A phenylalanine on one helix of the target sits at the center of this site, with nonpolar side chains on one side and a glutamate next door. The target is a DUF7344 domain-containing protein from Halogeometricum, and the binder is an 81-residue minibinder. None of these designs has been made or tested, so every structure and binding effect here is a prediction.

Target: MGTEALNTLYELLSSERRRLALGALIDAETPLVREELARRIAVRRDGRDAEAASETAVNEVAISLGHVHLPKLVAGGLVDRTGDDRYGVTELGRSAECAACAFETSLASDVEAFDGELRPSAARRAVSLERDDDC

Starting binder: GRFLRRLRRALRRIQRRFFGDGDPDRALWAYSEYAISAFARRKADSGDDDEFTAEDEARLESGLRRFARVLRRLAAEIRRQ

Modelled complex:
């Protein structure tokens, strides 16, 4: 019973595409249409110097999101479909992604100084890929 | 490289001890393989030190234990949706 849900969570977190989707939805802090989500994923996957992903790359990501990854994320409760082809991350999805990122950065020599707590900050690190803080 | 081989071996040891023998948790195993690639990306970004130390293994085990606890809690929350 609990093992089934637990296995589902691990499986959902085991795909680079699904992880990038969760990160992008977390960073957006608002639901995104599938094409925009795909664009953000294509840019992140291709590295920091990819200012704009090609339409072909975006389309390929959007197709796999629609056929495979978004259905799995929605069925697992990590993502909600909130309108026509529009998706947002759930509280469960945010928590799962942040926990996975915290584990995956546990060996980093440049571990961010947490705010006196051991809280995952992977979602914030993905946001900092915007390269600056104009605040 | 040598870092990745030691990392993978350590993960297998930790998982066997942590989750018990005879319980092939395929989903956790699949996640572990994904996690290895995430660690590899961070290693490449840091200028590529080929050492996987005993300290690294201790951090890995502690991190995995905490992660598993969190996911167990989240799995229980799924029942509440």
């Amino acid at each position: 019973m609990g093992t089934e849900a637990l296995n589902t969570l691990y499986e959902l977190l085991s795909s680079e595409r699904r992880r990038l989707a969760l990160g992008a939805l977390i960073d957006a802090e608002t639901p995104l249409v599938r094409e925009e989500l795909a664009r953000r994923i294509a840019v992140r996957r291709d590295g920091r110097d990819a200012e704009a992903a090609s339409e072909t790359a975006v389309n390929e990501v959007a197709i796999s999101l629609g056929h495979v990854h978004l259905p799995k994320l929605v069925a697992g409760g990590l993502v909600d479909r909130t309108g026509d082809d529009r998706y947002g991350v759930t509280e469960l999805g945010r928590s799962a992604e942040c926990a996975a990122c915290a584990f995956e950065t546990s060996l980093a020599s440049d571990v961010e100084a947490f705010d006196g707590e051991l809280r995952p900050s992977a979602a914030r690190r993905a946001v900092s890929l915007e390269r600056d803080d104009d605040c | 490289g040598r870092f990745l081989r030691r990392l993978r071996r350590a993960l297998r040891r930790i998982q066997r001890r942590f989750f018990g023998d005879g319980d092939p948790d395929r989903a956790l195993w699949a996640y572990s393989e994904y996690a290895i690639s995430a660690f590899a990306r961070r290693k490449a970004d840091s200028g590529d030190d080929d050492e996987f130390t005993a300290e690294d293994e201790a951090r890995l085990e502690s991190g995995l234990r905490r992660f598993a606890r969190v996911l167990r809690r989240l799995a229980a929350e799924i029942r509440r949706q």

That phenylalanine is the target's F103. The binder meets it, and the target's Y10, with helices 2 and 3. Each round mutates the running best binder, initially the starting design.

Q: Is the L28F+A75S variant predicted to be a stronger binder?

A: No, weaker. F28, on helix 2, still rests against the target's Y10, and S75, on helix 3, against its A5 and L6. Serine's hydroxyl may suit that nonpolar patch poorly, though either mutation could be responsible.

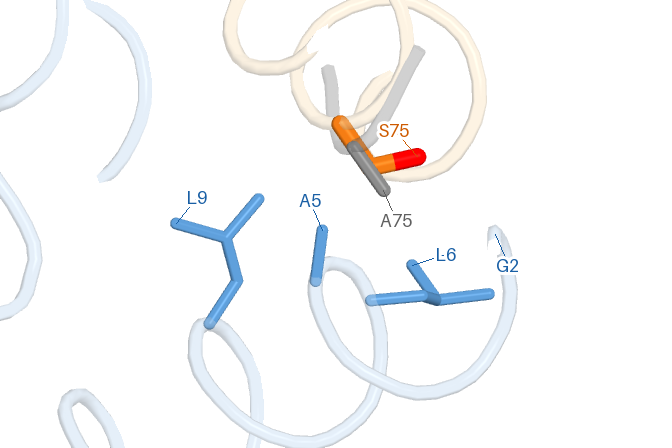
A75S beside the target's A5, L6 and L9, with the old side chain gray, the new one orange and target residues blue. Each close-up shows one of several predicted models, with close polar atoms joined by dashes; only those that persist from model to model count as bonds in the text.

Q: Which better describes F52K+A68Q in the model: stronger than the running best, or weaker?

A: Much weaker, with no reliable placement on the target. The binder's loop residue F52 only grazed the target's L107, as A68 did its Y10. Both become polar, but such faint contacts explain little.

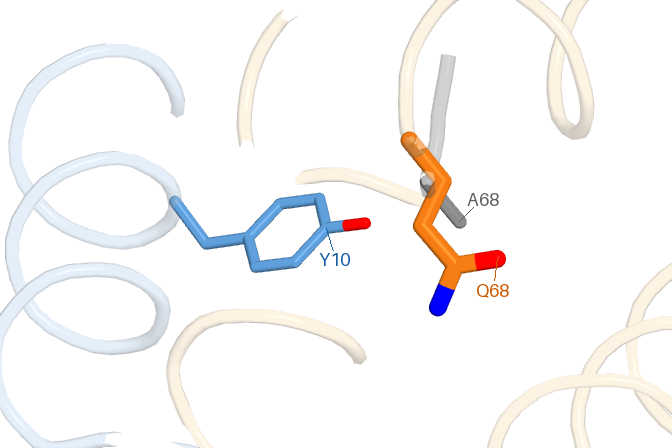
A68Q near the target's Y10.

Q: What would you expect from R59E+A75V?

A: Expect far weaker binding, again without a trustworthy complex. E59 reverses a helix 3 charge near the target's S106 and L107, while branched V75 may crowd the spot against its A5 and L6.

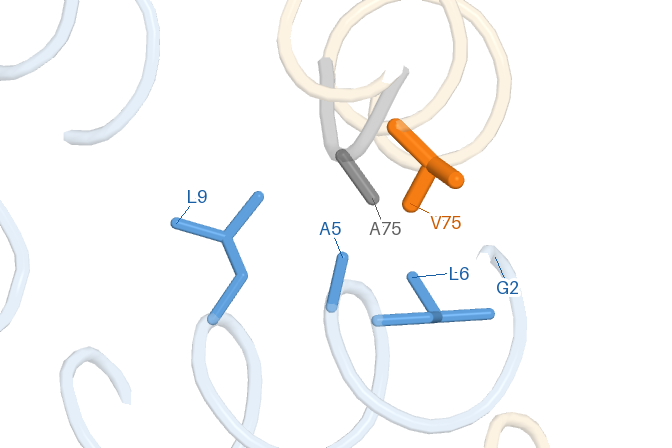
A75V with the target's A5, L6 and L9.

Q: Is S46R+D56M a stronger binder in the prediction?

A: Yes, and it becomes the running best. Neither R46 on helix 2 nor M56 on helix 3 keeps hold of the target, so the benefit looks indirect. The binder's R59 now hydrogen-bonds to the target backbone at S106 and L107, and its F39 reaches the target's A108. Removing D56's negative charge might free R59.

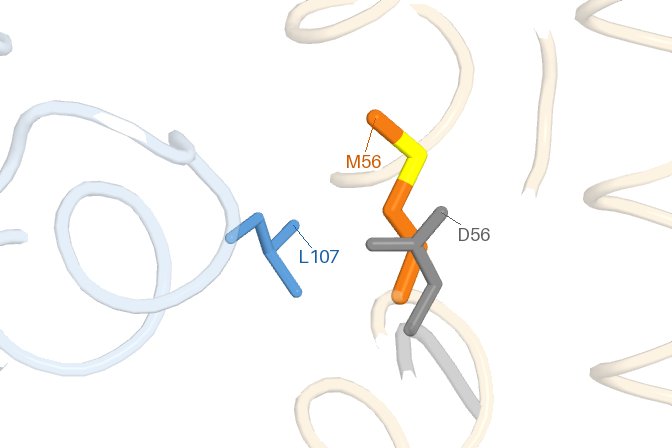
D56M near the target's L107.

Q: Does A30R+G63H model as stronger or weaker?

A: Far weaker. R30, like the alanine before it, just brushes the target's S14. On helix 3, H63 presses against the target's F103 and S106, which glycine hardly reached, and hydrogen-bonds to its D110. But R59 trades its backbone bonds for a salt bridge to D110, and the binder's L60 leaves the target's L107. Histidine's bulk may disrupt the fit.

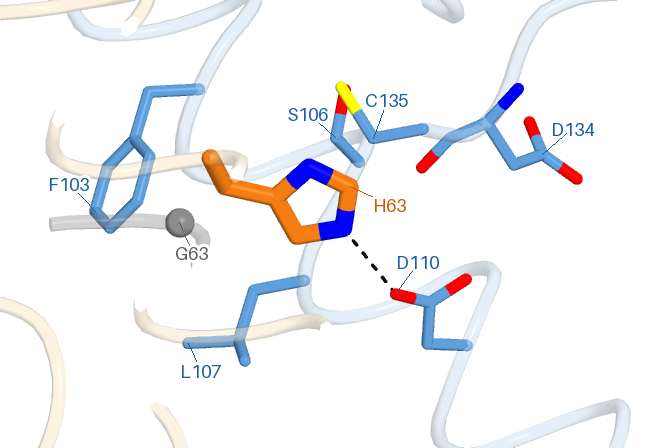
G63H among the target's F103, S106, L107 and D110.

Q: What should we expect of L71M+I78L?

A: Expect roughly unchanged binding, so the running best stays. Both helix 3 positions remain nonpolar. M71 adds the target's L13 to L9 and Y10, and L78 adds its A5 and L9 to L92. The wider contact brings no net gain, and R59 loses its bond to L107.

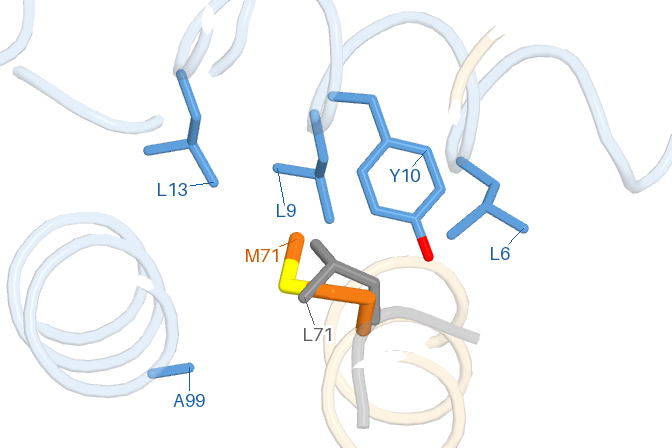
L71M with the target's L9, Y10 and L13.

Q: Does A27Q+R72F give stronger predicted binding?

A: No, much weaker. Q27 keeps alanine's contacts with the target's N7 and Y10, and F72, like arginine, only skims its L6. R59 loses its bond to the target's S106, but the contacts hardly explain so large a drop.

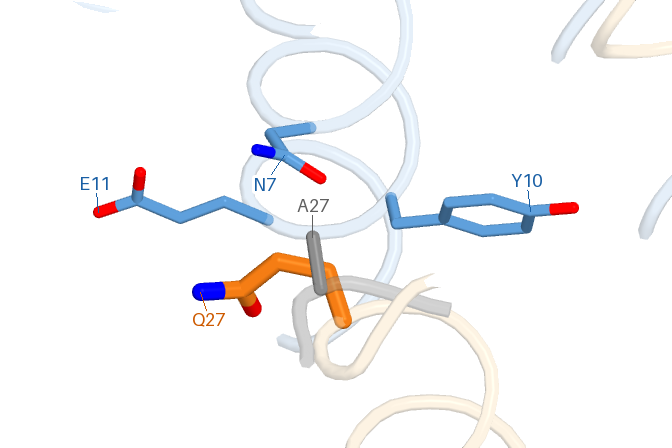
A27Q beside the target's N7, Y10 and E11.

Q: Is A68G+L74V computed to be stronger or weaker?

A: Weaker. The shorter V74 keeps the target's L92 and gains L9 but gives up S95 and A96. G68 still hardly reaches the target's Y10, and glycine may loosen helix 3. The binder settles differently, without R59's backbone bonds.

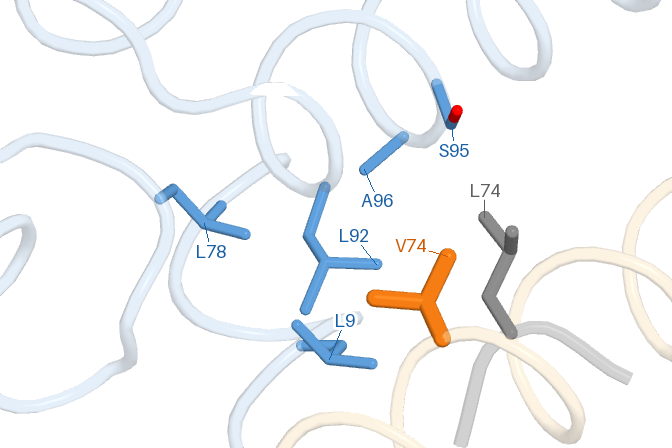
L74V with the target's L9, L92, S95 and A96.

Q: What would you expect from Y34T+R41H on helix 2?

A: Expect much weaker binding. Tyrosine spanned the target's S14, S15 and E16, whereas threonine only grazes S14. The binder moves, and R59's backbone bonds break. Position 41 has no lasting contact either way, making the lost ring the likelier cause.

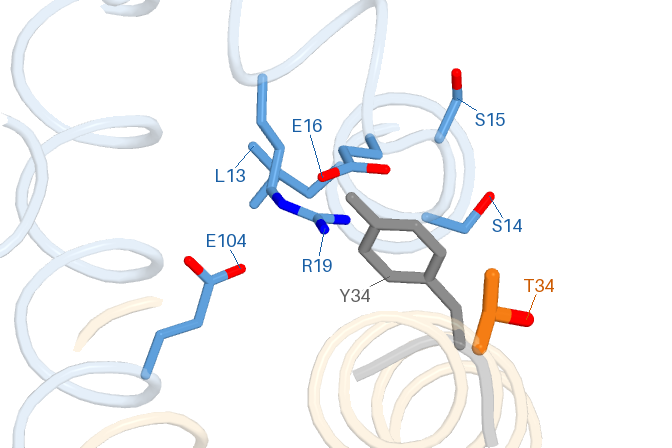
Y34T near the target's S14, S15 and E16.

Q: Is A35G+L71F predicted to bind more strongly?

A: No, far more weakly, with no dependable binding position. The binder's A35 lay against the target's E104, and L71 against its L9 and Y10. Glycine strips away a methyl group and may destabilize helix 2, while a rigid ring may not fit leucine's space.

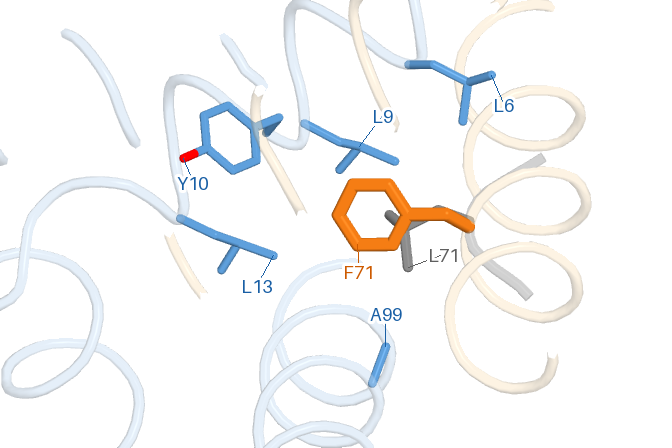
L71F with the target's L9, Y10 and L13.

Q: Which describes L28I+I78V in the model, stronger or weaker?

A: Weaker. I28 still meets the target's Y10 and V78 its L92, but R59's backbone bonds disappear. The smaller valine may fill its spot less well, though this pair cannot establish that.

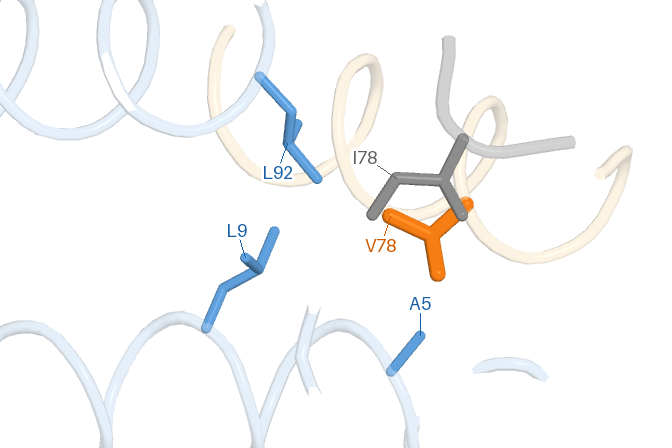
I78V beside the target's A5, L9 and L92.

Q: What would Y31K+R42A be expected to do?

A: Expect far weaker binding, with no convincing complex. The binder's Y31 lay against the target's Y10, L13 and F103 and hydrogen-bonded to its E104. Lysine could pair with the glutamate but cannot replace the ring. R42 merely brushed the target's E130, so Y31K is the stronger suspect.

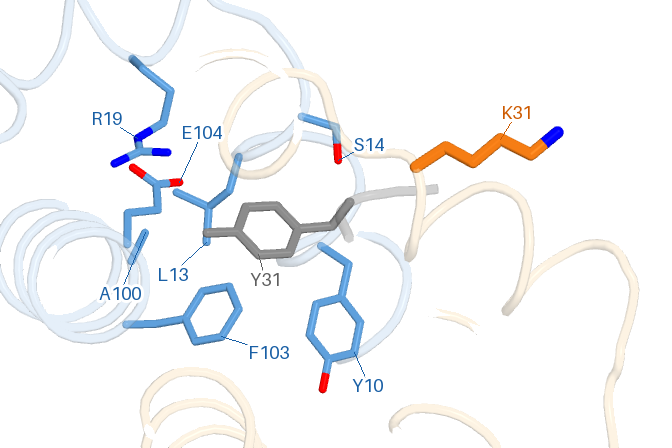
Y31K, with the variant laid onto the earlier design's pose, among the target's Y10, L13, F103 and E104.

Q: Is L28I+D49R a stronger binder by prediction?

A: Yes, and it is the new running best. I28 stays against the target's Y10, while loop position 49 has no stable contact before or after. The binder's D25 gains a hydrogen bond to the target's N7, and A27 moves from its Y10 to E11, though R59 releases S106. Since L28I lost alongside I78V, its partner seems to matter. Added positive charge may suit this acidic target.

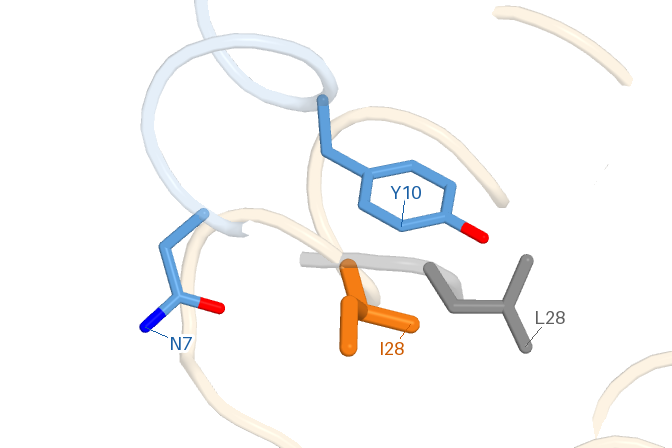
L28I with the target's N7 and Y10.

Q: Does Y34S+E77R come out stronger or weaker in the model?

A: Weaker. S34 hydrogen-bonds to the target's R19 and S14 backbone but loses E16, and R77 newly grazes its S95. The binder repositions, separating its D25 from the target's N7 and its F39 from F103. As with threonine, a small hydroxyl side chain seems a poor substitute for tyrosine.

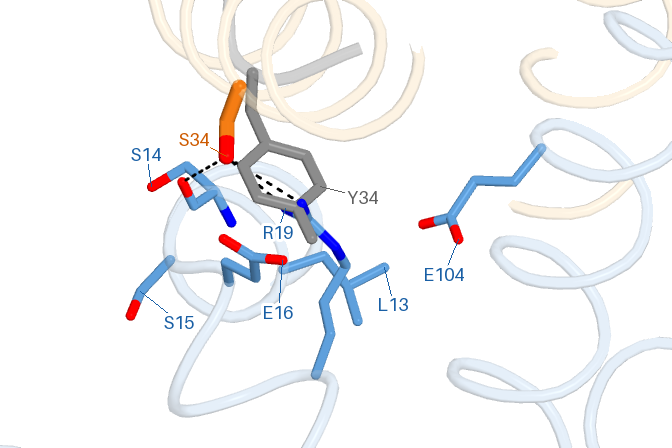
Y34S near the target's S14, E16 and R19.

Q: What would you expect from D50L+L71M?

A: Expect much weaker binding. M71 keeps leucine's contacts with the target's L9, Y10 and L13, and loop position 50 stays unengaged. Yet the binder shifts, its A38 leaving the target's E104 and its F39 leaving F103. The local contacts don't say why.

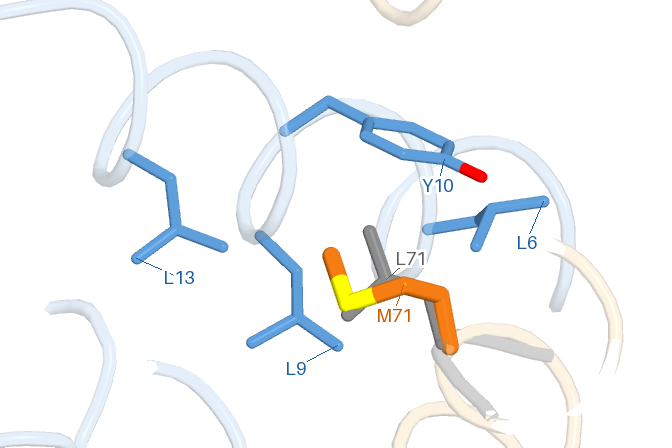
L71M beside the target's L9, Y10 and L13.

Q: Is G63H+R72N predicted to be stronger?

A: No, far weaker. H63 again bonds to the target's D110, while N72 loosens arginine's contact with its L6. The displaced binder gains salt bridges to the target's D115, but F39 loses F103 and E104. Peripheral gains apparently cannot repay that central loss.

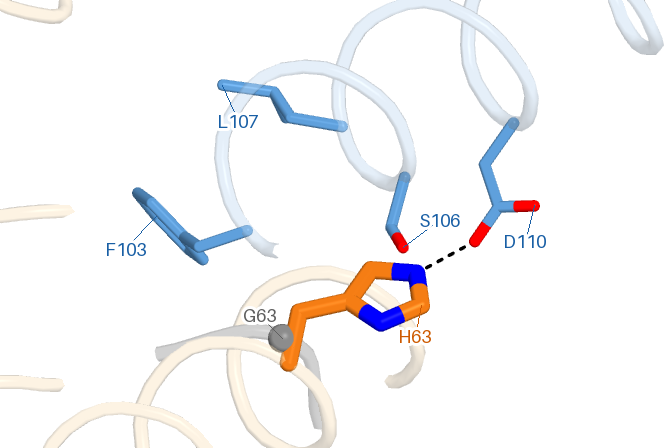
G63H, with the old binder laid onto the new pose, among the target's F103, S106 and D110.

Q: Stronger or weaker: where does the model put G63H+L71M?

A: Much weaker. M71 preserves leucine's contacts and H63 reaches the target's D110, but the binder's A38 and F39 again come away from the target's E104 and F103. Histidine at 63 has now accompanied a large drop with three different partners, which suggests crowding beside F103.

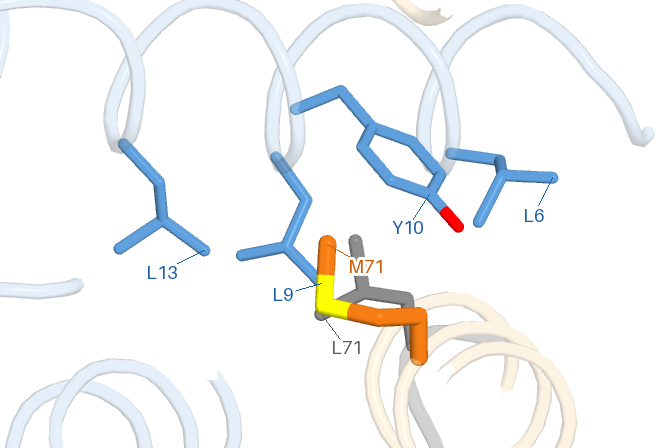
L71M against the target's L9, Y10 and L13.

Q: What should we expect from D25L+L71M?

A: Expect weaker binding. Leucine at loop position 25 cannot make aspartate's hydrogen bond to the target's N7 and loses touch with it. M71 keeps the same neighbors, but the binder shifts, and its A27 leaves the target's E11. The lost bond may matter, though methionine could share the blame.

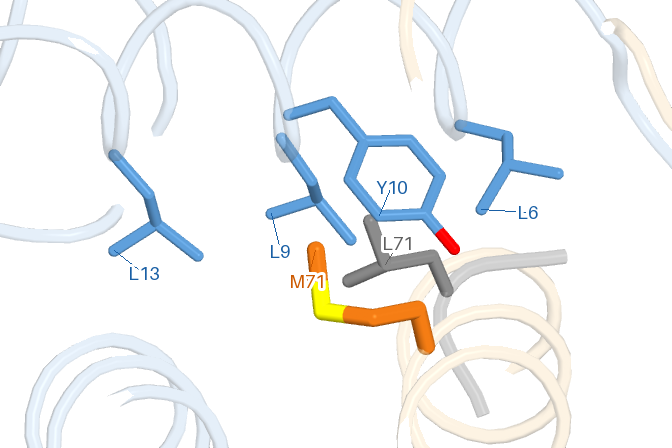
L71M near the target's L6, L9, Y10 and L13.

The best design overall carries L28I+S46R+D49R+D56M. It is predicted to bind far better than the start, with a confidently modelled interface.

Final binder: GRFLRRLRRALRRIQRRFFGDGDPDRAIWAYSEYAISAFARRKADRGDRDEFTAEMEARLESGLRRFARVLRRLAAEIRRQ

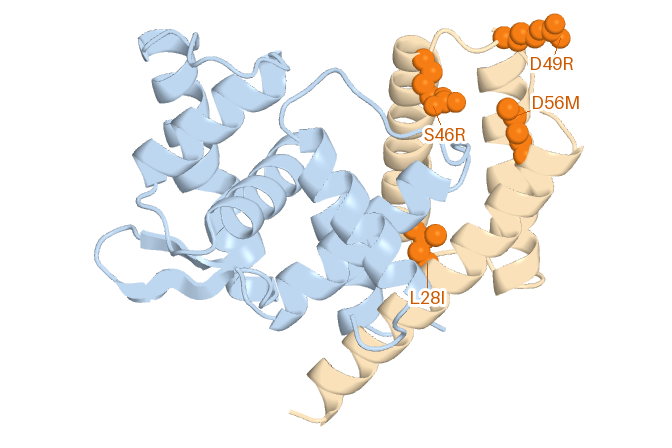
The final complex, with the target pale blue, the binder pale orange and side chains that differ from the start as orange spheres.

So what does this target want? The predictions favor keeping the binder's aromatic core: Y31 between the target's Y10 and F103, with its hydroxyl to E104; Y34 across the target's S14, E16 and R19; and F39 and F67 against F103. They also favor retaining the aliphatic stripe on helix 3, with L60 and L64 at the target's F103, and L71, L74, a small A75 and I78 along the patch formed by its A5, L6, L9 and L92. F67, L60 and L64 were never varied, so their case rests on contacts alone.

At the edges, the favored design uses D25 to hydrogen-bond to the target's N7 and R59 to reach its backbone at A108. Both predicted gains involved replacing an aspartate and adding an arginine away from the main contacts, although no mutation was tried alone. The predictions argue against bulk at binder position 63, removing the rings at 31 or 34, shortening 74 or 78, and introducing glycine into the helices. Above all, they discourage new peripheral contacts that cost the grip on the target's F103 and E104.